# Reshaping a minibinder for an acyl carrier protein

The target is an acyl carrier protein from an Actinomycetes bacterium, or possibly one domain of it.

Target sequence: MIEVKIDVKLTSDRQLLNTDPVDIFDALAEVFFDDESVTEQDMAADYGIMKIDMDMWVSTNSVEEAFAIGVQAVKAAISAAAKQVPWVSAEIDSISAGQLEAA

Starting binder, 82 residues: VDLERERRRIKEALSRIPPGGEIRVIRSKTIEISRRGRVYDEFRLEILDGDGRQLYVFRTADKEEAFAVLRVLLDALRERLQ

Here is the predicted structure of the unmutated complex.
């Protein structure tokens, strides 16, 4: 299995709502944790929730395939969240993928 | 689950967080060896301080329960952001 770590950043219209980051985190989590193409999902954010860490494992031996599957999983969550909170932009900020196996 | 009790525990944990704290939601596969290797999902919700110490934790195998508690956590966090 290969671990994929994706940082998501939020940009928001500060005149809309102070709660927008919380609503996006909730919407992202609802889709991400249901995605069966990945496993061992781990979402983390600081208090401001302006940067969200979305980590997962992909059952493959190909780093390129793990990268593609992880990006697709996060993009699907972002797309679904954009439907619920369309005035806040969420986008991938950085991606890392490597072959790490749990002992 | 007693959502009112969890709300109080979450608010107490959030009142103690210095800068650098975080919230975390984790889905993991758990193998119960004593039951012939049963595999199930376990959800864990955490509030961590800036040193990575766990100020709050909630564990359940029930996804709907996990997300109900998550919503309580996020509501409490929203109140602090105002």
């Amino acid at each position: 299995m290969i671990e994929v770590k994706i940082d998501v950043k939020l940009t928001s219209d500060r005149q809309l709502l102070n709660t927008d980051p919380v609503d996006i985190f909730d919407a992202l989590a609802e889709v991400f944790f249901d995605d069966e193409s990945v496993t061992e999902q781990d979402m983390a954010a600081d208090y401001g929730i302006m940067k969200i860490d979305m980590d997962m494992w992909v059952s493959t031996n190909s780093v390129e395939e793990a990268f593609a599957i992880g990006v697709q999983a996060v993009k699907a969550a972002i797309s679904a969240a954009a439907k619920q909170v369309p005035w806040v932009s969420a986008e991938i900020d950085s991606i890392s993928a490597g072959q790490l196996e749990a002992a | 689950v007693d959502l009112e009790r969890e709300r109080r525990r979450i608010k107490e944990a959030l009142s103690r967080i210095p800068p650098g704290g975080e919230i975390r939601v984790i889905r993991s596969k758990t193998i119960e060896i004593s039951r012939r290797g049963r595999v199930y999902d376990e959800f864990r919700l955490e509030i961590l301080d800036g040193d990575g110490r766990q100020l709050y934790v909630f564990r359940t195998a029930d996804k709907e329960e996990a997300f109900a508690v998550l919503r309580v956590l996020l509501d409490a966090l929203r109140e602090r952001l105002q």

The target's site has a helical face, where Val22, Phe25 and Phe33 lie among the acidic Asp23, Asp26, Glu30 and Asp34. Beside it runs a strand from Asp42 to Asp46, followed by Tyr47. The binder pairs its first strand with this strand and lays its second helix against the helical face.

All structures and binding effects here come from computation rather than experiment. Each mutant is made from, and compared with, the working design, meaning the best one so far.

## 1. Leu77Ser + Arg78Ser

Leu77Ser + Arg78Ser makes binding far less likely, by the model. In the starting helix, Leu77 rests against target Tyr47 and Ile49, and Arg78 against target Thr19 and Val22. The mutant cannot be placed reliably. Serines are probably too short to cover this surface, though their separate effects are unknown.

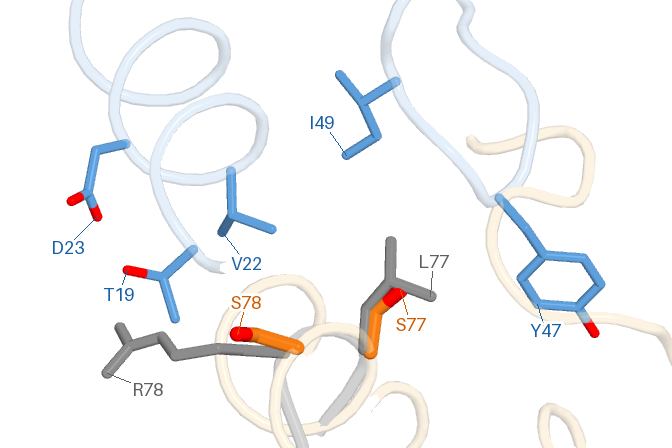
Leu77Ser + Arg78Ser on the earlier pose, with old side chains gray, new ones orange, and target Thr19, Val22, Tyr47 and Ile49 blue. Only one of the repeated predictions is pictured each time, with dashes for its possible hydrogen bonds; the discussion ignores those that don't recur across predictions.

## 2. Arg27Met

With Arg27Met, the model finds binding more likely. This strand position gives up a salt bridge to target Glu36 and now touches Phe25 as well as Phe33, aromatic rings that plausibly suit a flexible, nonpolar methionine.

The strand pairing also shifts: the backbone partner of binder residue 27 changes from target Gln41 to Met43, and that of binder Ile23 from target Ala45 to Tyr47. This mutant becomes the working design.

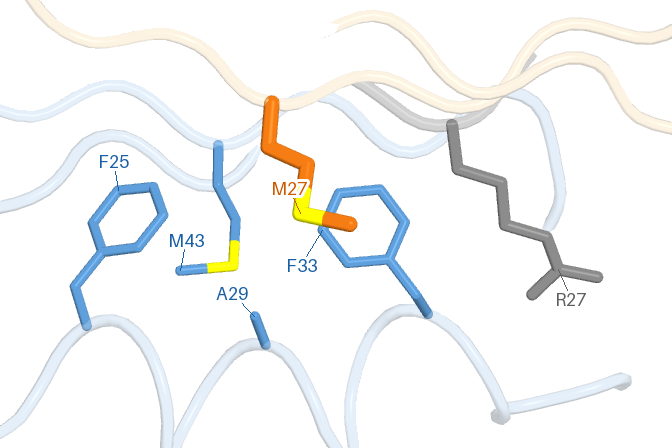
Arg27Met near target Phe25, Phe33 and Met43, with the old binder laid onto the new pose.

## 3. Phe67Asn + Arg78Lys

This pair is predicted to be less likely to bind. Binder Phe67 covers target Ala29, Glu30 and Phe33, whereas asparagine finds no lasting partner. Lys78 keeps arginine's contacts, so the missing ring is the likelier cause, though it is not tested alone.

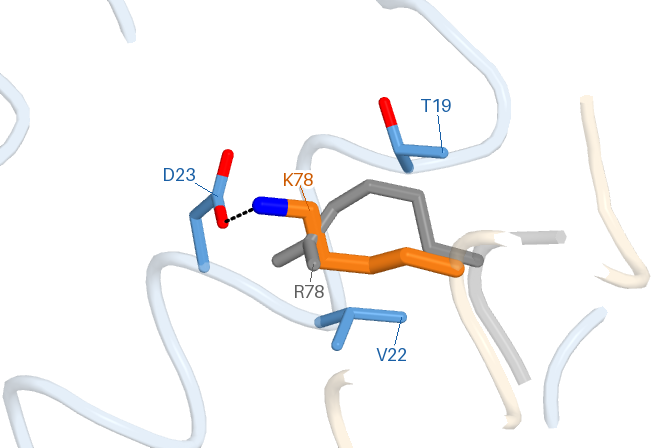
Arg78Lys beside target Thr19, Val22 and Asp23.

## 4. Lys63Met

Lys63Met leaves the modelled chance of binding about the same. This helix position trades a salt bridge with target Asp34 for packing against Phe33 and Asp34. The exchange appears even, and Lys63 stays.

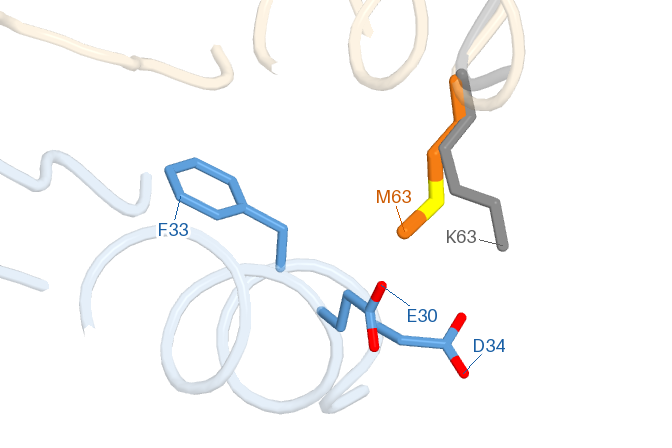
Lys63Met with target Glu30, Phe33 and Asp34.

## 5. Lys29Ile

The model rates Lys29Ile less likely to bind. Isoleucine preserves the strand's backbone pairing with target Gln41 and touches target Phe33 and Glu40. Its side chain cannot make lysine's hydrogen bond to the Phe33 backbone, which may explain the decline.

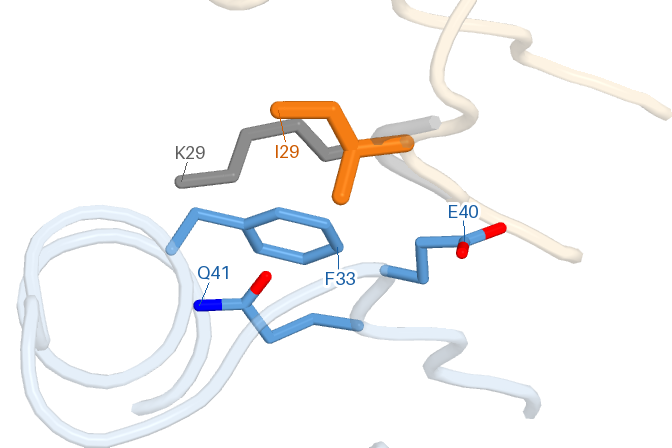
Lys29Ile near target Phe33, Glu40 and Gln41.

## 6. Lys29Gln + Arg78Lys

Together, Lys29Gln + Arg78Lys lower the predicted likelihood of binding. Although polar, Gln29 also misses the hydrogen bond to the backbone of target Phe33. Lys78 holds the salt bridge to target Asp23 but loses Val22. Either could matter, but the result fits a preference for lysine at binder position 29.

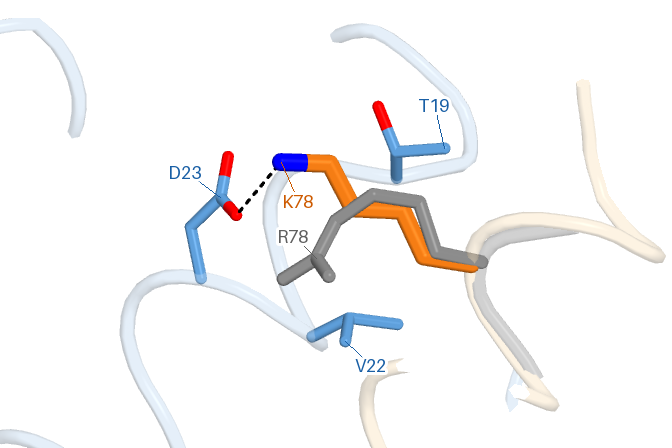
Arg78Lys facing target Thr19, Val22 and Asp23.

## 7. Leu74Phe

Leu74Phe is less likely to bind, by the model. From the binder's helix, the ring meets target Val22, Phe25 and Asp26 just as leucine does, but binder Leu81 loses touch with target Tyr47. The extra bulk may keep the helix from settling closely.

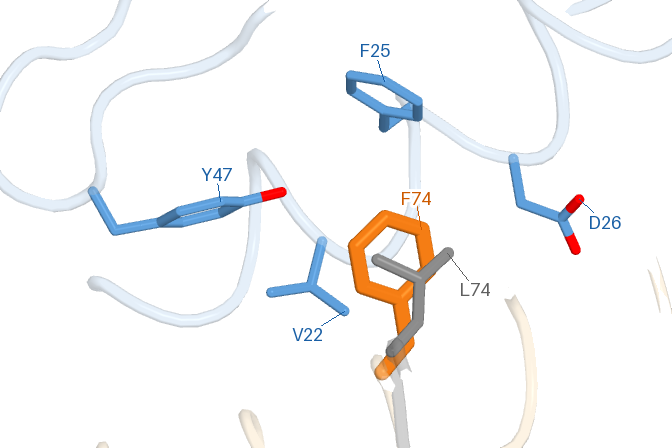
Leu74Phe among target Val22, Phe25, Asp26 and Tyr47.

## 8. Leu74Gln

The prediction is essentially unchanged for Leu74Gln. Glutamine forms hydrogen bonds to target Asp26 and the Val22 backbone but leaves Phe25, and binder Arg71 loses its salt bridge to Asp26. Gains and losses seem to cancel, so the substitution is not kept.

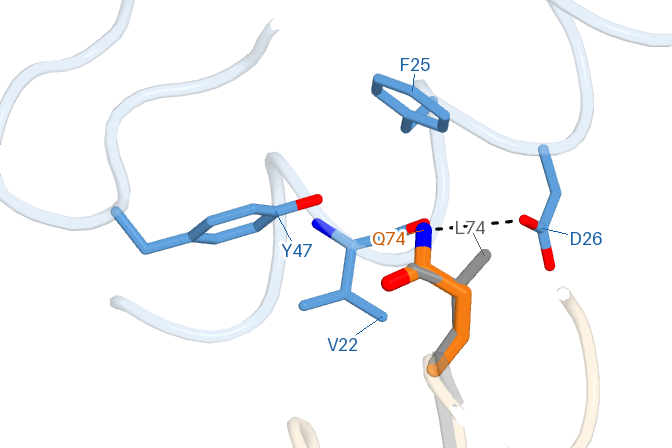
Leu74Gln among target Val22, Phe25, Asp26 and Tyr47.

## 9. Arg78Tyr

In the model, Arg78Tyr is about as likely to bind as the working design. Tyrosine still covers target Thr19 and Val22 but cannot form the salt bridge to Asp23. The charge therefore seems dispensable when a large side chain supplies the packing. Arg78 remains.

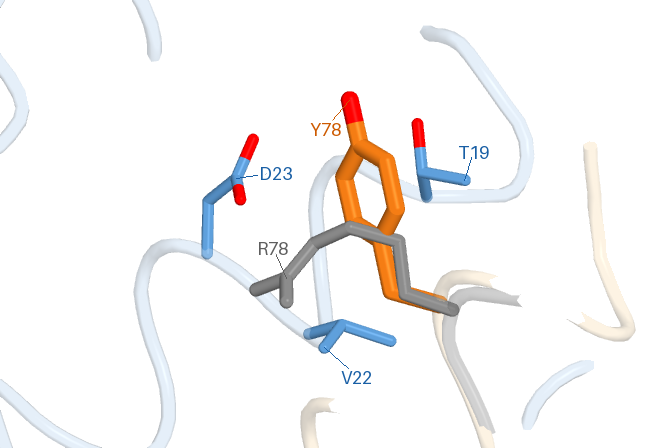
Arg78Tyr beside target Thr19, Val22 and Asp23.

## 10. Val25Ser

Val25Ser raises the modelled likelihood of binding. Serine keeps the strand's backbone bond to target Ala45 and its contact with Tyr47, and adds a hydrogen bond to that tyrosine. This may outweigh losses elsewhere, including salt bridges from binder Arg24 to target Asp46 and Asp53. Ser25 joins Met27 in the working design.

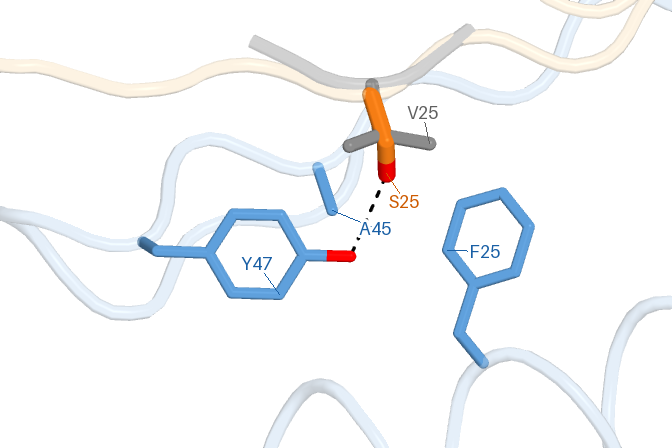
Val25Ser with target Phe25, Ala45 and Tyr47.

## 11. Glu22Asn + Leu74Val

Binding is more likely with Glu22Asn + Leu74Val, according to the model. In a binder loop, Glu22 has no stable partner, while neutral Asn22 forms hydrogen bonds to target Asp46 and the Gly48 backbone. The smaller Val74 retains target Val22 and Asp26 but releases Phe25, which binder Ser25 now touches. Neither substitution can be credited alone, and both are carried forward.

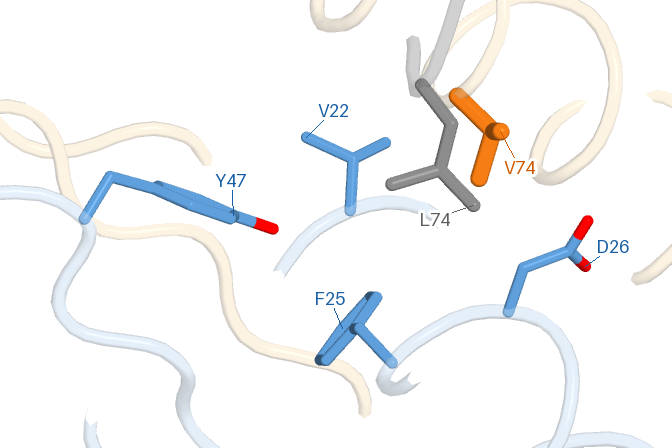
Leu74Val near target Val22, Phe25, Asp26 and Tyr47.

## 12. Met27Arg

The reversion Met27Arg makes predicted binding far less likely. Methionine lies against target Phe33 and pairs with the Met43 backbone, but with arginine no dependable binding arrangement emerges. Since the starting binder accommodates arginine, the later substitutions may rely on the shifted pairing that came with methionine.

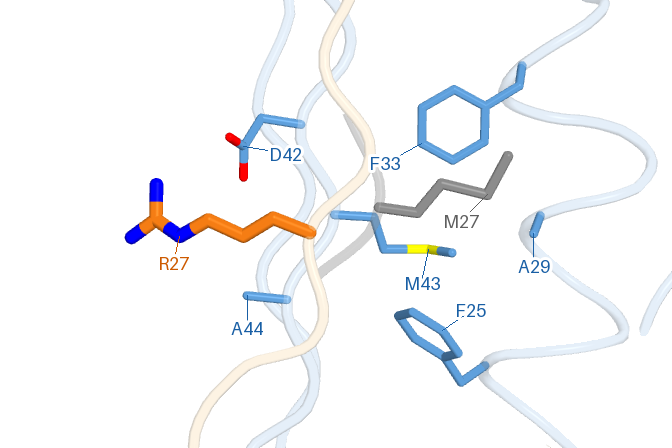
Met27Arg laid onto the earlier pose, near target Phe25, Phe33 and Met43.

## 13. Arg71Phe

The model judges Arg71Phe far less likely to bind. Arginine reaches from the helix to form salt bridges with target Asp26 and Glu30. Phenylalanine makes no persistent contact, and the binder's strand loses some packing too. A nonpolar ring probably suits this acidic patch poorly.

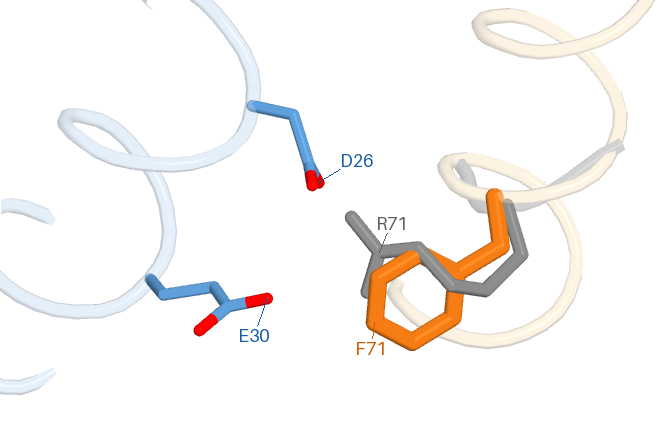
Arg71Phe opposite target Asp26 and Glu30.

## 14. Arg71Met

Arg71Met also sharply reduces the computed chance of binding. The salt bridges to target Asp26 and Glu30 vanish, along with the same strand contacts. Because methionine is slim and flexible, nonpolar character looks a better explanation than ring shape.

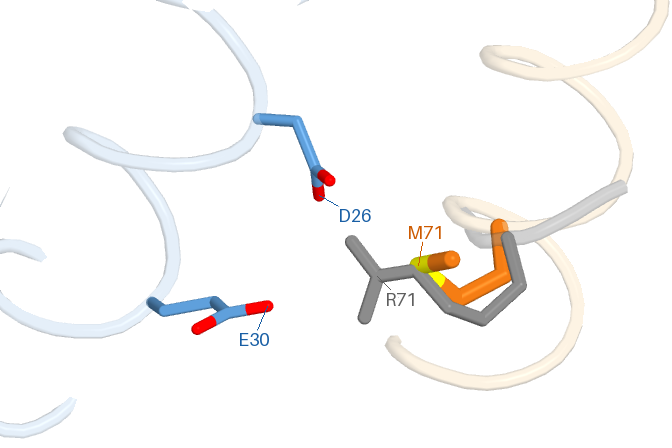
Arg71Met opposite target Asp26 and Glu30.

## 15. Lys63Arg

Lys63Arg makes little difference to predicted binding. Either positive side chain forms the salt bridge with target Asp34, so arginine appears to add nothing. The working design keeps lysine.

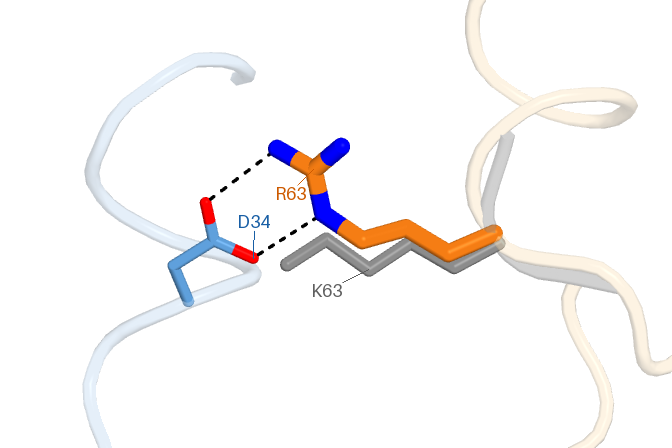
Lys63Arg beside target Asp34.

## 16. Ser25Ala

With Ser25Ala, binding becomes far less likely in the model. The backbone bond to target Ala45 survives, but the hydrogen bond to Tyr47 and the packing against target Phe25 and Tyr47 disappear. Alanine is serine without its hydroxyl, and valine also lacks one, so both comparisons point to that group.

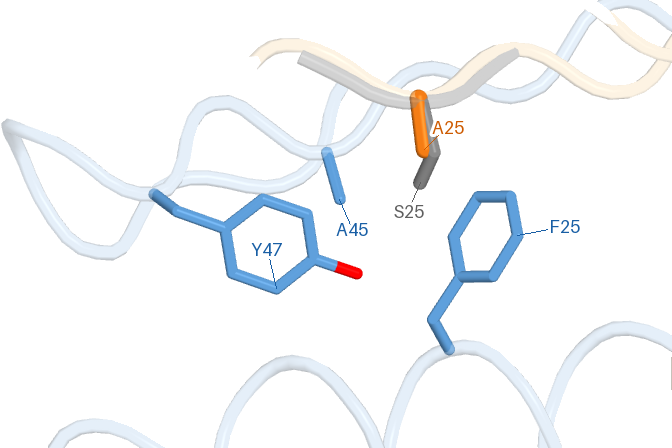
Ser25Ala with target Phe25, Ala45 and Tyr47.

## 17. Arg24Leu + Arg71Lys

The modelled likelihood of binding holds roughly steady with Arg24Leu + Arg71Lys. On the strand, Leu24 keeps contact with target Asp46 but not Ala45. Lys71 preserves the salt bridges to target Asp26 and Glu30. Most contacts thus survive, and neither substitution is adopted.

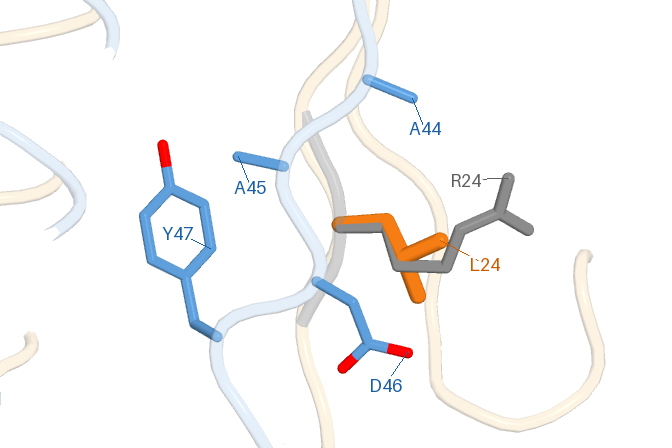
Arg24Leu along target Ala44, Ala45, Asp46 and Tyr47.

## 18. Arg71Asn

Arg71Asn is about equally likely to bind, by the model. Asparagine only grazes target Asp26 and forms no salt bridges, so the contacts do not explain why it is tolerated. Set beside phenylalanine and methionine, it suggests that polarity matters more here than charge. Arg71 stays.

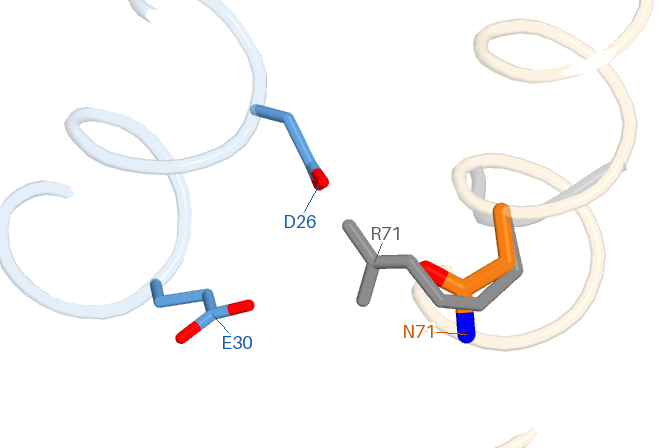
Arg71Asn near target Asp26 and Glu30.

## 19. Leu70Asp

The predicted chance of binding falls with Leu70Asp. This helix leucine only brushes target Phe25, Asp26 and Ala29. Aspartate puts a negative charge near Asp26, and binder Arg71 loses its salt bridge to that residue. Repulsion probably outweighs the packing gained elsewhere on target Phe33.

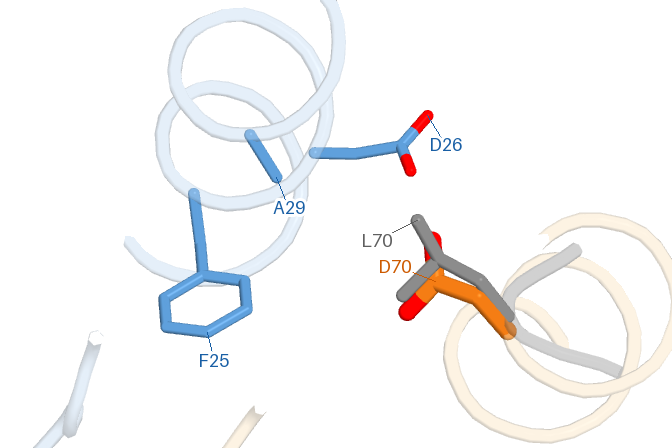
Leu70Asp beside target Phe25, Asp26 and Ala29.

## The final design and what the target wants

The best design is mutant 11, carrying Glu22Asn + Val25Ser + Arg27Met + Leu74Val. By the model, it is far more likely to bind than the starting binder, and its interface is predicted with confidence.

Final sequence: VDLERERRRIKEALSRIPPGGNIRSIMSKTIEISRRGRVYDEFRLEILDGDGRQLYVFRTADKEEAFAVLRVLVDALRERLQ

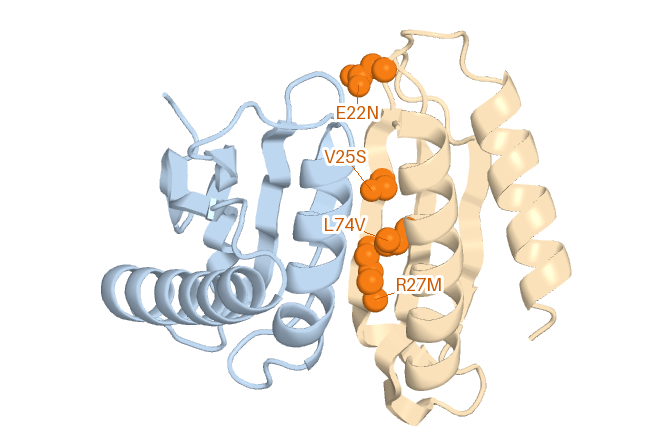
The final complex, with the target pale blue, the binder pale orange and the substituted side chains as orange spheres.

The predictions favor a binder strand whose backbone pairs with target Gln41, Met43, Ala45 and Tyr47. Along it, they prefer serine at position 25 to hydrogen-bond with target Tyr47, methionine at 27 against target Phe33, and lysine at 29 to reach that residue's backbone. Binder Asn22 and Val74 are supported only as a pair.

On the binder's helix, they favor a polar or positive residue at 71 and a side chain smaller than phenylalanine at 74, while 63 accepts lysine, arginine or methionine. Paired substitutions also suggest keeping Phe67, Leu77 and a large side chain at 78. The choices to avoid in this design are alanine at 25, arginine at 27, nonpolar residues at 71 and a negative charge at 70, next to the target's acidic helix.